User: The target is a stress-response A/B barrel domain-containing protein: MLHHVIALRFHEGTTASDIQRMADGLLGLKDVIGTIRSMRMGRDLQIRPDNFEFASLIEFDDEAGYLEFRDHPAHQRVVRELIQPIMAERAGVVFLAP

The starting design is an antibody Fv: VH: EVQLVQSGAEVKKPGESLKISCKGSGYTFTDYKIGWVRQMPGKGLEWMGIILIVDLVPRYSPSFQGQVTISADKSITTAYLQWSSLKASDTAMYYCARVVRRDGVFAYDLWGQGTLVTVSS VL: DIVMTQTPLSSPVTLGQPASISCRSSQSLLDNSNKQQLSWLQQRPGQPPRLLIYEASKRFSGVPDRFSGSGAGTDFTLKISRVEAEDVGVYYCMQVWIQPHTFGGGTKVEIK

A model of the two together, with the target as the first chain:
């Protein structure tokens, strides 16, 4: 199974409402992109100050499913309209595991 | 005005319960954490714990775990510190403070005026 | 727990003279992004604490420039270049790196 992990930091002044709109947009992709097997996301618990502020884990059967998601117009719209305006930093990992 | 306003001074007897409050105003309460700090008479500052307002999850200093309850009510922008059974050794000044994460650094940037709790027979 | 040790415990200073307060932590406060998770607080007599310095050296809004912070890792210093009457009070260093957050024992600054 392919795992797509993203961590985000946001621009100073980003509100909880902004983050929720982004999260809702991402969650809505499950209804539109059939290759998504599971999706989990959440805000950092702020135990350590240097953590990223938000993370998502999206699972696919294989690389082809991930590439379909990556290139899907619905995902591209979420990135452009809901993520990029508030995102200051991004870290990503794509890996294989059971 | 951006402020934290705490409930008034309390005079209690050992074994009584108590819930003190810290009301935030002038800012978006759910964007921050609230920390609680004890100062015993003539002593320094002691970190009791912190609550992340957005998810209402408290975390405690080991010294205070099981001794107090930290909570909040988002709808009235208020955090709470609560004892089920006070001891004379709980006599102290209690401060709440707002905690911000700015550029990956925590800062206790806004403090309440303090609530004096006196526990005596 | 990270232990914070402040020296001196008391700093009587002639008005207009400098004061220097030292803070040592039992482990490094440098985070993975090279930021020092160390704050300085001021508590004037009868008042709540007030943030002076965060990230070891950054003055908080409204704090006069006679206050400066320096240091890294485990050793930090707060300096008051010219002590004024309003600077009387207790100063605390505070680490905000690892929970539980911890304070130094405090340094009382007073006019002699």
């Amino acid at each position: 199974m392919l795992h797509h992990v993203i961590a985000l930091r946001f621009h100073e002044g980003t509100t909880a409402s902004d983050i929720q709109r982004m999260a809702d947009g991402l969650l809505g992709l499950k209804d539109v992109i059939g290759t998504i097997r599971s999706m989990r996301m959440g805000r950092d618990l702020q135990i350590r100050p240097d953590n990223f502020e938000f993370a998502s884990l999206i699972e696919f059967d294989d690389e082809a499913g991930y590439l379909e998601f990556r290139d899907h117009p619905a995902h591209q719209r979420v990135v452009r309209e809901l993520i990029q305006p508030i995102m200051a930093e991004r870290a990503g990992v794509v890996f294989l595991a059971p | 005005e951006v402020q934290l306003v705490q409930s008034g001074a309390e005079v209690k007897k050992p074994g009584e319960s108590l819930k003190i409050s810290c009301k935030g105003s002038g800012y978006t309460f759910t964007d921050y954490k609230i920390g609680w700090v004890r100062q015993m008479p003539g002593k320094g500052l002691e970190w009791m714990g912190i609550i992340l307002i957005v998810d209402l999850v408290p975390r405690y200093s080991p010294s205070f775990q099981g001794q107090v309850t930290i909570s909040a009510d988002k709808s009235i922008t208020t955090a709470y510190l609560q004892w089920s059974s006070l001891k004379a050794s709980d006599t102290a000044m209690y401060y709440c403070a707002r905690v911000v994460r700015r550029d990956g650094v925590f800062a206790y940037d806004l403090w309440g005026q303090g609530t004096l709790v006196t526990v005596s027979s | 727990d990270i232990v914070m040790t402040q020296t001196p415990l008391s700093s009587p200073v002639t008005l207009g003279q400098p004061a220097s307060i030292s803070c040592r932590s039992s482990q490094s406060l440098l985070d993975n992004s090279n930021k020092q998770q160390l704050s300085w607080l001021q508590q004037r007599p009868g008042q709540p604490p007030r943030l002076l310095i965060y990230e070891a050296s950054k003055r908080f809004s409204g704090v006069p420039d006679r206050f400066s912070g320096s240091g890294a890792g485990t050793d930090f210093t707060l300096k008051i270049s010219r002590v004024e009457a309003e600077d009387v009070g207790v100063y605390y260093c505070m680490q905000v790196w690892i929970q539980p957050h911890t304070f130094g024992g405090g340094t009382k600054v007073e006019i002699k």

How does it sit on the target?

Expert: It mainly grips the target loop from Asp44 to Asn51, with each chain numbered sequentially. VH Phe106 lies against target Gln46, Arg48 and Pro49, while VL Trp97 covers target Pro49 and Asp50. VH Arg101 and VH Arg102 form salt bridges with target Asp44 and Glu12, respectively. All structures and outcomes here are computed predictions, not laboratory measurements.

User: What does VH Asp55Leu + VH Phe106Glu do?

Expert: It is predicted to impair binding severely. VH Asp55 only grazes target Leu45, but VH Phe106, in CDR-H3, is central. The variant has no reliable pose; trading that aromatic ring for a carboxylate plausibly costs packing, though the substitutions are not tested separately.

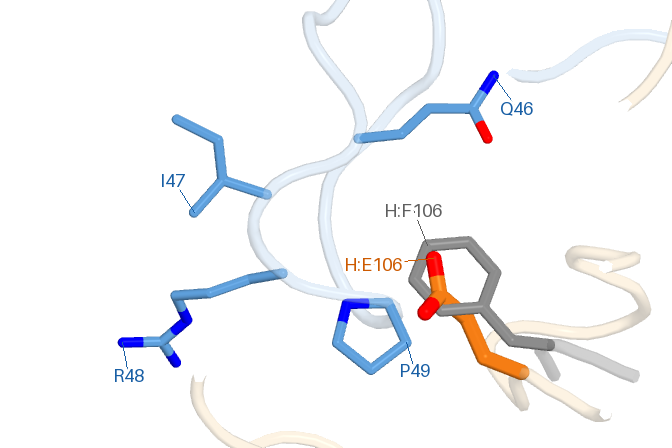
VH Phe106Glu, with the old side chain gray, the new one orange and target Gln46, Ile47, Arg48 and Pro49 blue. Here and below, any dashes link polar atoms that lie close in one sampled model; the discussion ignores those that don't recur across predictions.

User: And VL Gln99Glu?

Expert: A predicted gain makes this the best design so far. Both side chains only brush target Gln46 and Ile47 from CDR-L3, so the benefit may be indirect: VH Arg59 gains a hydrogen bond to the target Gln46 backbone, and VH Asp103 no longer sits close to the like-charged target Glu12.

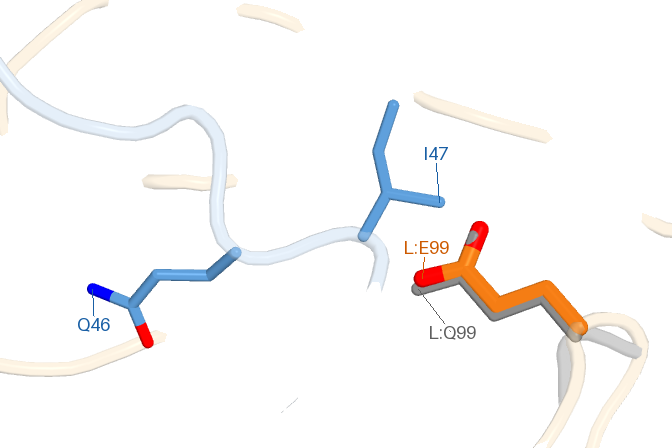
VL Gln99Glu beside target Gln46 and Ile47.

User: What about adding VH Asp31Thr + VL Asn32Trp?

Expert: The modelled interaction gets weaker. VH position 31 loses its faint contact with target Ala16. VL Trp32 keeps the backbone hydrogen bond to target Asp50 but lacks the additional bond asparagine makes, which may contribute.

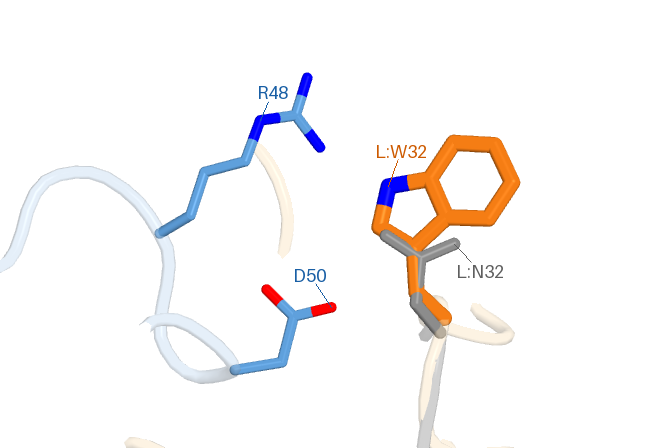
VL Asn32Trp near target Arg48 and Asp50.

User: How does VH Arg101Lys + VL Asn32Asp fare?

Expert: It is predicted to bind worse. The lysine pairs with target Glu53 and bonds to the loop's backbone, giving up arginine's salt bridge to target Asp44 and its packing against Gln46 and Pro49. VL Asp32 gains a salt bridge with target Arg48 but brings negative charge near target Asp50. The new pairings apparently fail to compensate.

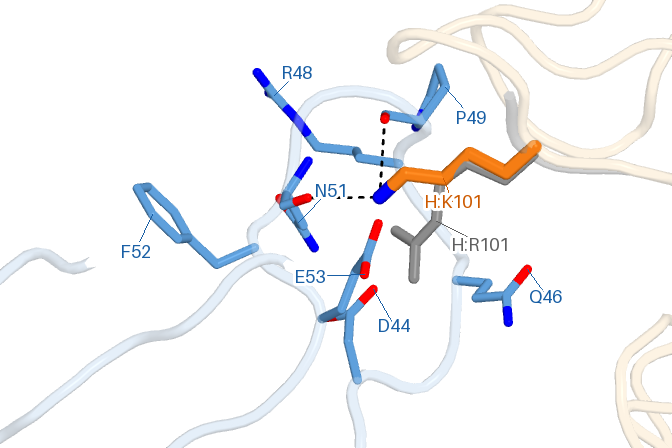
VH Arg101Lys with target residues including Asp44, Pro49 and Glu53.

User: What happens with VH Gly104Asn alone?

Expert: There is a large predicted loss. The glycine hardly meets target Pro49 and Asp50, yet replacing it leaves no dependable pose. CDR-H3 may need glycine's small size or backbone freedom here.

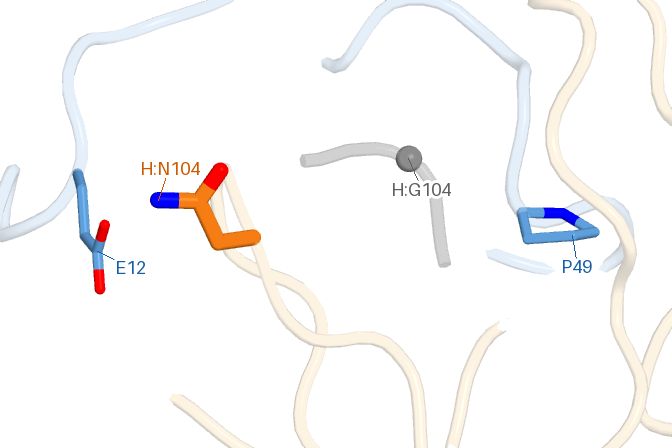
VH Gly104Asn laid onto the earlier design's pose, with target Glu12 and Pro49.

User: And VL Asn32Tyr + VL Glu99Tyr?

Expert: This pair is predicted to impair binding. VL Tyr32 rests against target Arg48 but loses a hydrogen bond to Asp50. VL Tyr99 meets target Ile47 and bonds to the Gln46 backbone, while VH Lys33 and VH Arg59 lose their bonds to that backbone. The added contacts may displace better ones.

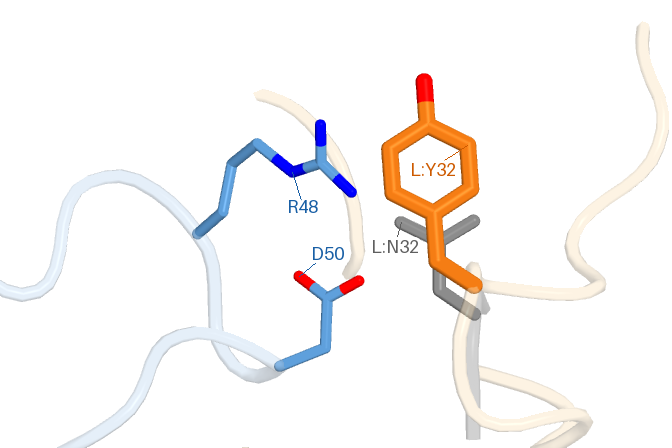
VL Asn32Tyr beside target Arg48 and Asp50.

User: What comes of VH Phe106Tyr + VL Glu99Lys?

Expert: The modelled interaction gets much weaker, and the binder cannot be placed with confidence. Tyrosine adds a hydroxyl where phenylalanine fits against target Gln46 through Pro49, and lysine reverses the charge at VL position 99. Either could be responsible.

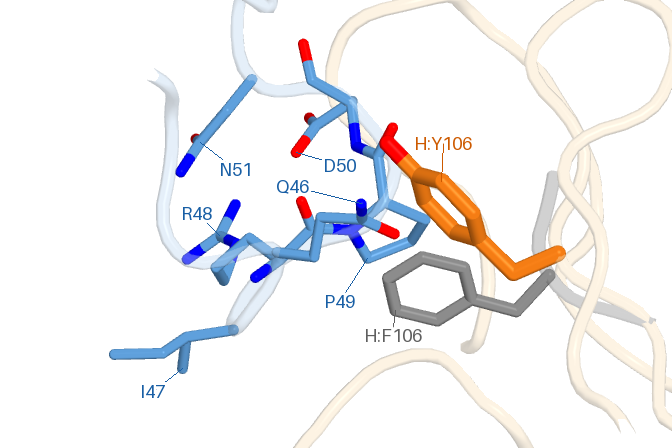
VH Phe106Tyr laid onto the earlier design's pose, with target Gln46 through Asn51.

User: How about VH Asp31Val + VH Arg59Trp?

Expert: It is predicted to bind far worse, with no trustworthy pose. VH Asp31 only skims target Ala16, whereas VH Arg59, in CDR-H2, bonds to the target Gln46 backbone and lies against Ile47. This trial alone cannot apportion the loss.

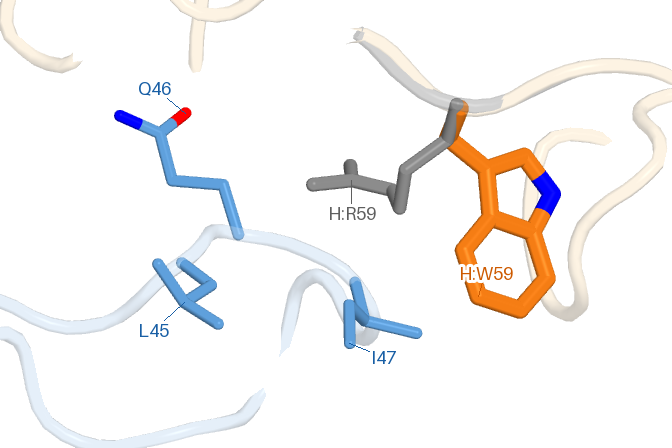
VH Arg59Trp laid onto the earlier design's pose, with target Leu45, Gln46 and Ile47.

User: And VH Arg59Trp by itself?

Expert: That gives a predicted loss, though a smaller one. Tryptophan makes no stable target contact, suggesting that arginine's reach and hydrogen-bond donors suit this stretch of backbone. The comparison also implies that VH Asp31Val adds to the damage in the pair.

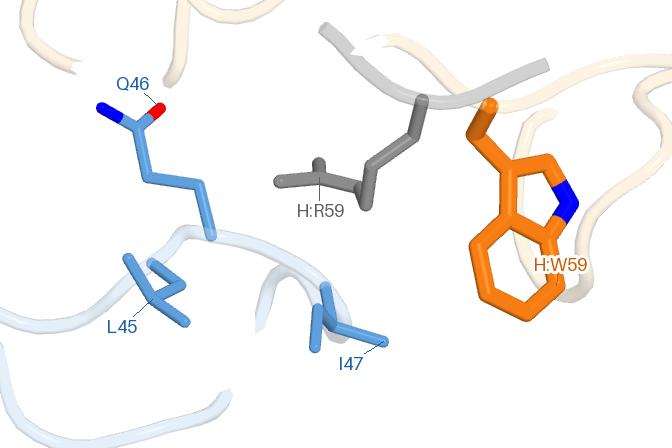
VH Arg59Trp near target Leu45, Gln46 and Ile47.

User: What does VH Gly104Ile + VL Trp97Gln do?

Expert: It is predicted to impair binding greatly, and no clear pose emerges. Glutamine removes the broad ring covering target Arg48, Pro49 and Asp50. However, VH Gly104 is already sensitive to replacement, so the tryptophan's own share is unknown.

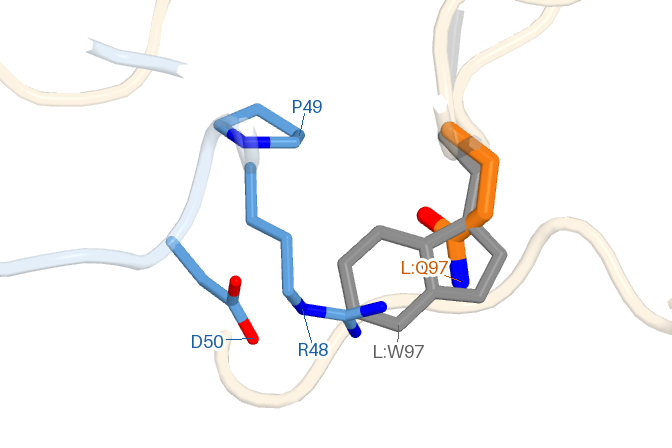
VL Trp97Gln with target Arg48, Pro49 and Asp50.

User: What about VH Asp55Glu + VL Asp31Ser?

Expert: The modelled interaction gets stronger, and both join VL Glu99 in the best design so far. In CDR-L1, serine keeps the contact with target Asp50 without aspartate's negative charge. That relief plausibly helps, even though VL Asn32 loses a hydrogen bond to the same residue. VH Glu55 only brushes target Arg43 and Leu45, but may also contribute.

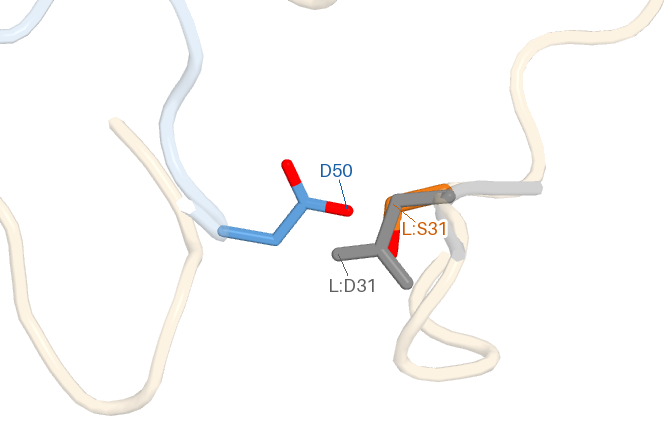
VL Asp31Ser beside target Asp50.

User: How does VH Val54Tyr + VL Glu99Ile fare?

Expert: It is predicted to bind worse. The tyrosine gains packing against target Ala16 and Arg43, but VH Arg59 loses its bonds to the backbone of target Leu45 and Gln46, and VH Phe106 loses contact with target Ile47. VL Glu99 may help position that arginine in a way isoleucine cannot.

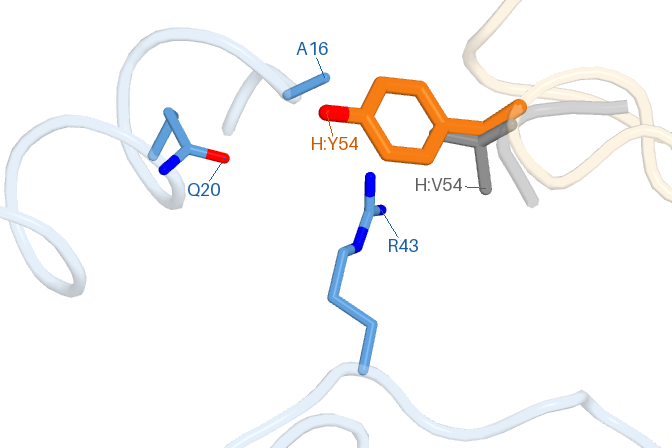
VH Val54Tyr with target Ala16, Gln20 and Arg43.

User: And VH Val105Ile + VL Ser31Tyr?

Expert: The predicted loss is large, with no reliable pose to inspect. VH Val105 lightly touches target Pro49, and VL Ser31 sits against target Asp50. Both substitutions add bulk beside the loop, so crowding is a possible cause.

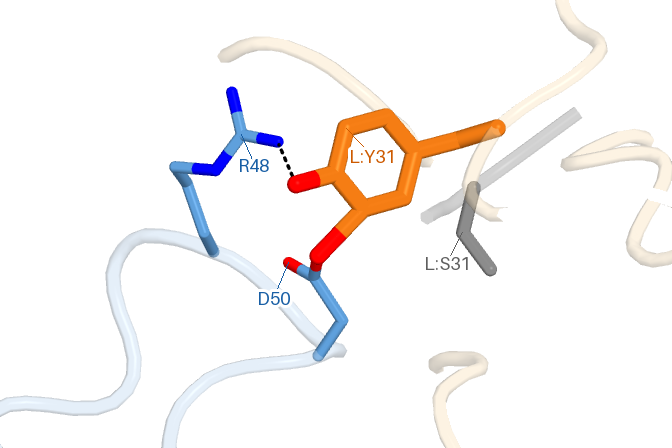
VL Ser31Tyr near target Arg48 and Asp50.

User: What happens with VH Arg102Asn + VH Gly104Asn?

Expert: The modelled interaction becomes far weaker, and the pose is unresolved. VH Arg102 only grazes target Glu12 in the best design so far. The glycine substitution, damaging alone earlier, could be enough to explain this.

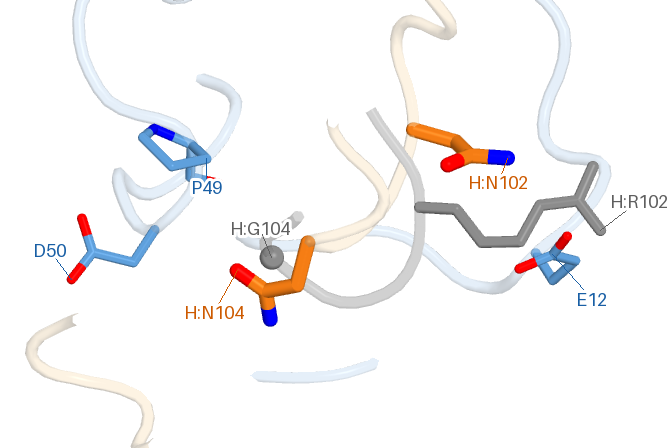
VH Arg102Asn + VH Gly104Asn laid onto the earlier design's pose, with target Glu12, Pro49 and Asp50.

User: How about VH Leu52Ile + VH Phe106Asn?

Expert: It is predicted to bind much worse, with no convincing placement. Isoleucine reshapes a side chain lying against target Leu45 and Gln46, while asparagine removes the ring spanning target Gln46 through Pro49. Lost packing at either position could matter.

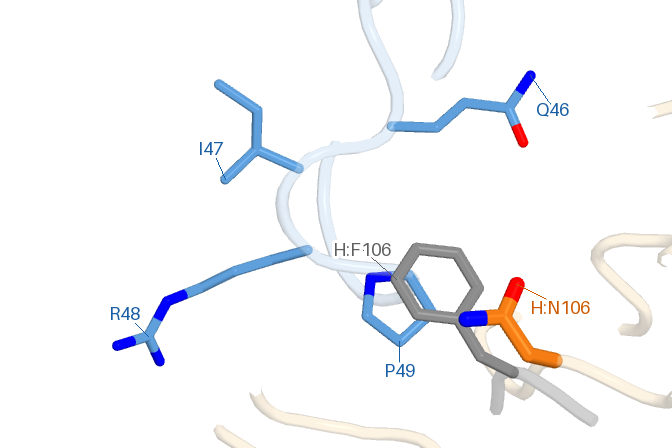
VH Phe106Asn with target Gln46, Ile47, Arg48 and Pro49.

User: What does VH Lys33Met + VH Val54Glu do?

Expert: It is predicted to improve binding, and both substitutions are kept. Methionine stays against target Gln46 without lysine's backbone hydrogen bond, and VH Glu54 lightly touches target Ala16 and Arg43. VH Phe106 loses its contact with target Ile47. These contacts do not explain the gain, though burying less charge at target Gln46 or placing an acid near Arg43 might help.

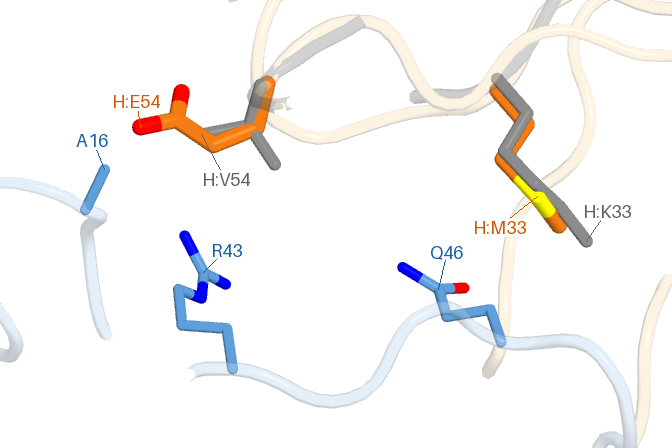
VH Lys33Met + VH Val54Glu with target Ala16, Arg43 and Gln46.

User: Which design is best overall?

Expert: The one carrying VH Lys33Met + VH Val54Glu + VH Asp55Glu + VL Asp31Ser + VL Gln99Glu. It is predicted to bind far better than the start, with moderate confidence in the modelled interface.

Its sequence is: VH: EVQLVQSGAEVKKPGESLKISCKGSGYTFTDYMIGWVRQMPGKGLEWMGIILIEELVPRYSPSFQGQVTISADKSITTAYLQWSSLKASDTAMYYCARVVRRDGVFAYDLWGQGTLVTVSS VL: DIVMTQTPLSSPVTLGQPASISCRSSQSLLSNSNKQQLSWLQQRPGQPPRLLIYEASKRFSGVPDRFSGSGAGTDFTLKISRVEAEDVGVYYCMQVWIEPHTFGGGTKVEIK

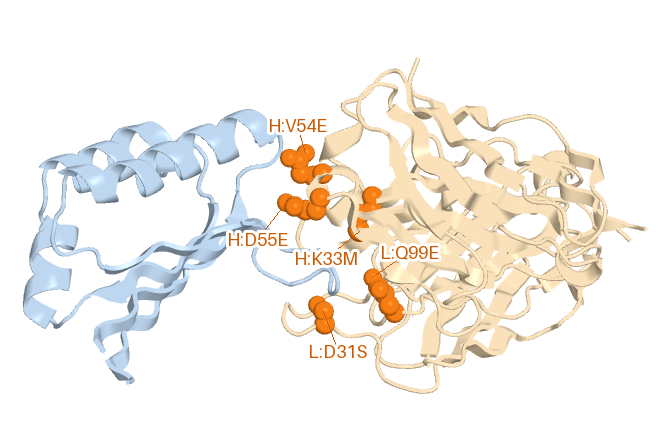
The final complex, with the target pale blue, the binder pale orange and side chains that differ from the start as orange spheres.

User: What does this target want from a binder?

Expert: The predictions favor aromatic packing on the target loop, with polar anchors around it. VH Phe106 and VL Trp97 cover target Arg48 and Pro49, while VH Leu52 and VH Met33 offer nonpolar surfaces to target Leu45 and Gln46. VH Arg101 pairs with target Asp44, VH Arg59 bonds to the loop's backbone, and VL Asn32 makes a backbone hydrogen bond with target Asp50.

They also favor glycine at VH 104 and glutamate at VL 99, each supported by a single substitution. A small neutral residue at VL 31, methionine at VH 33 and glutamates at VH 54 and 55 have support only from pairs.

The predictions argue against replacing the central aromatics or anchoring arginines, putting an acid beside target Asp50, or adding bulky rings at VL 31 and 32, although much of that evidence also comes from pairs. Extra contacts do not appear to pay when they cost the existing hold on the loop.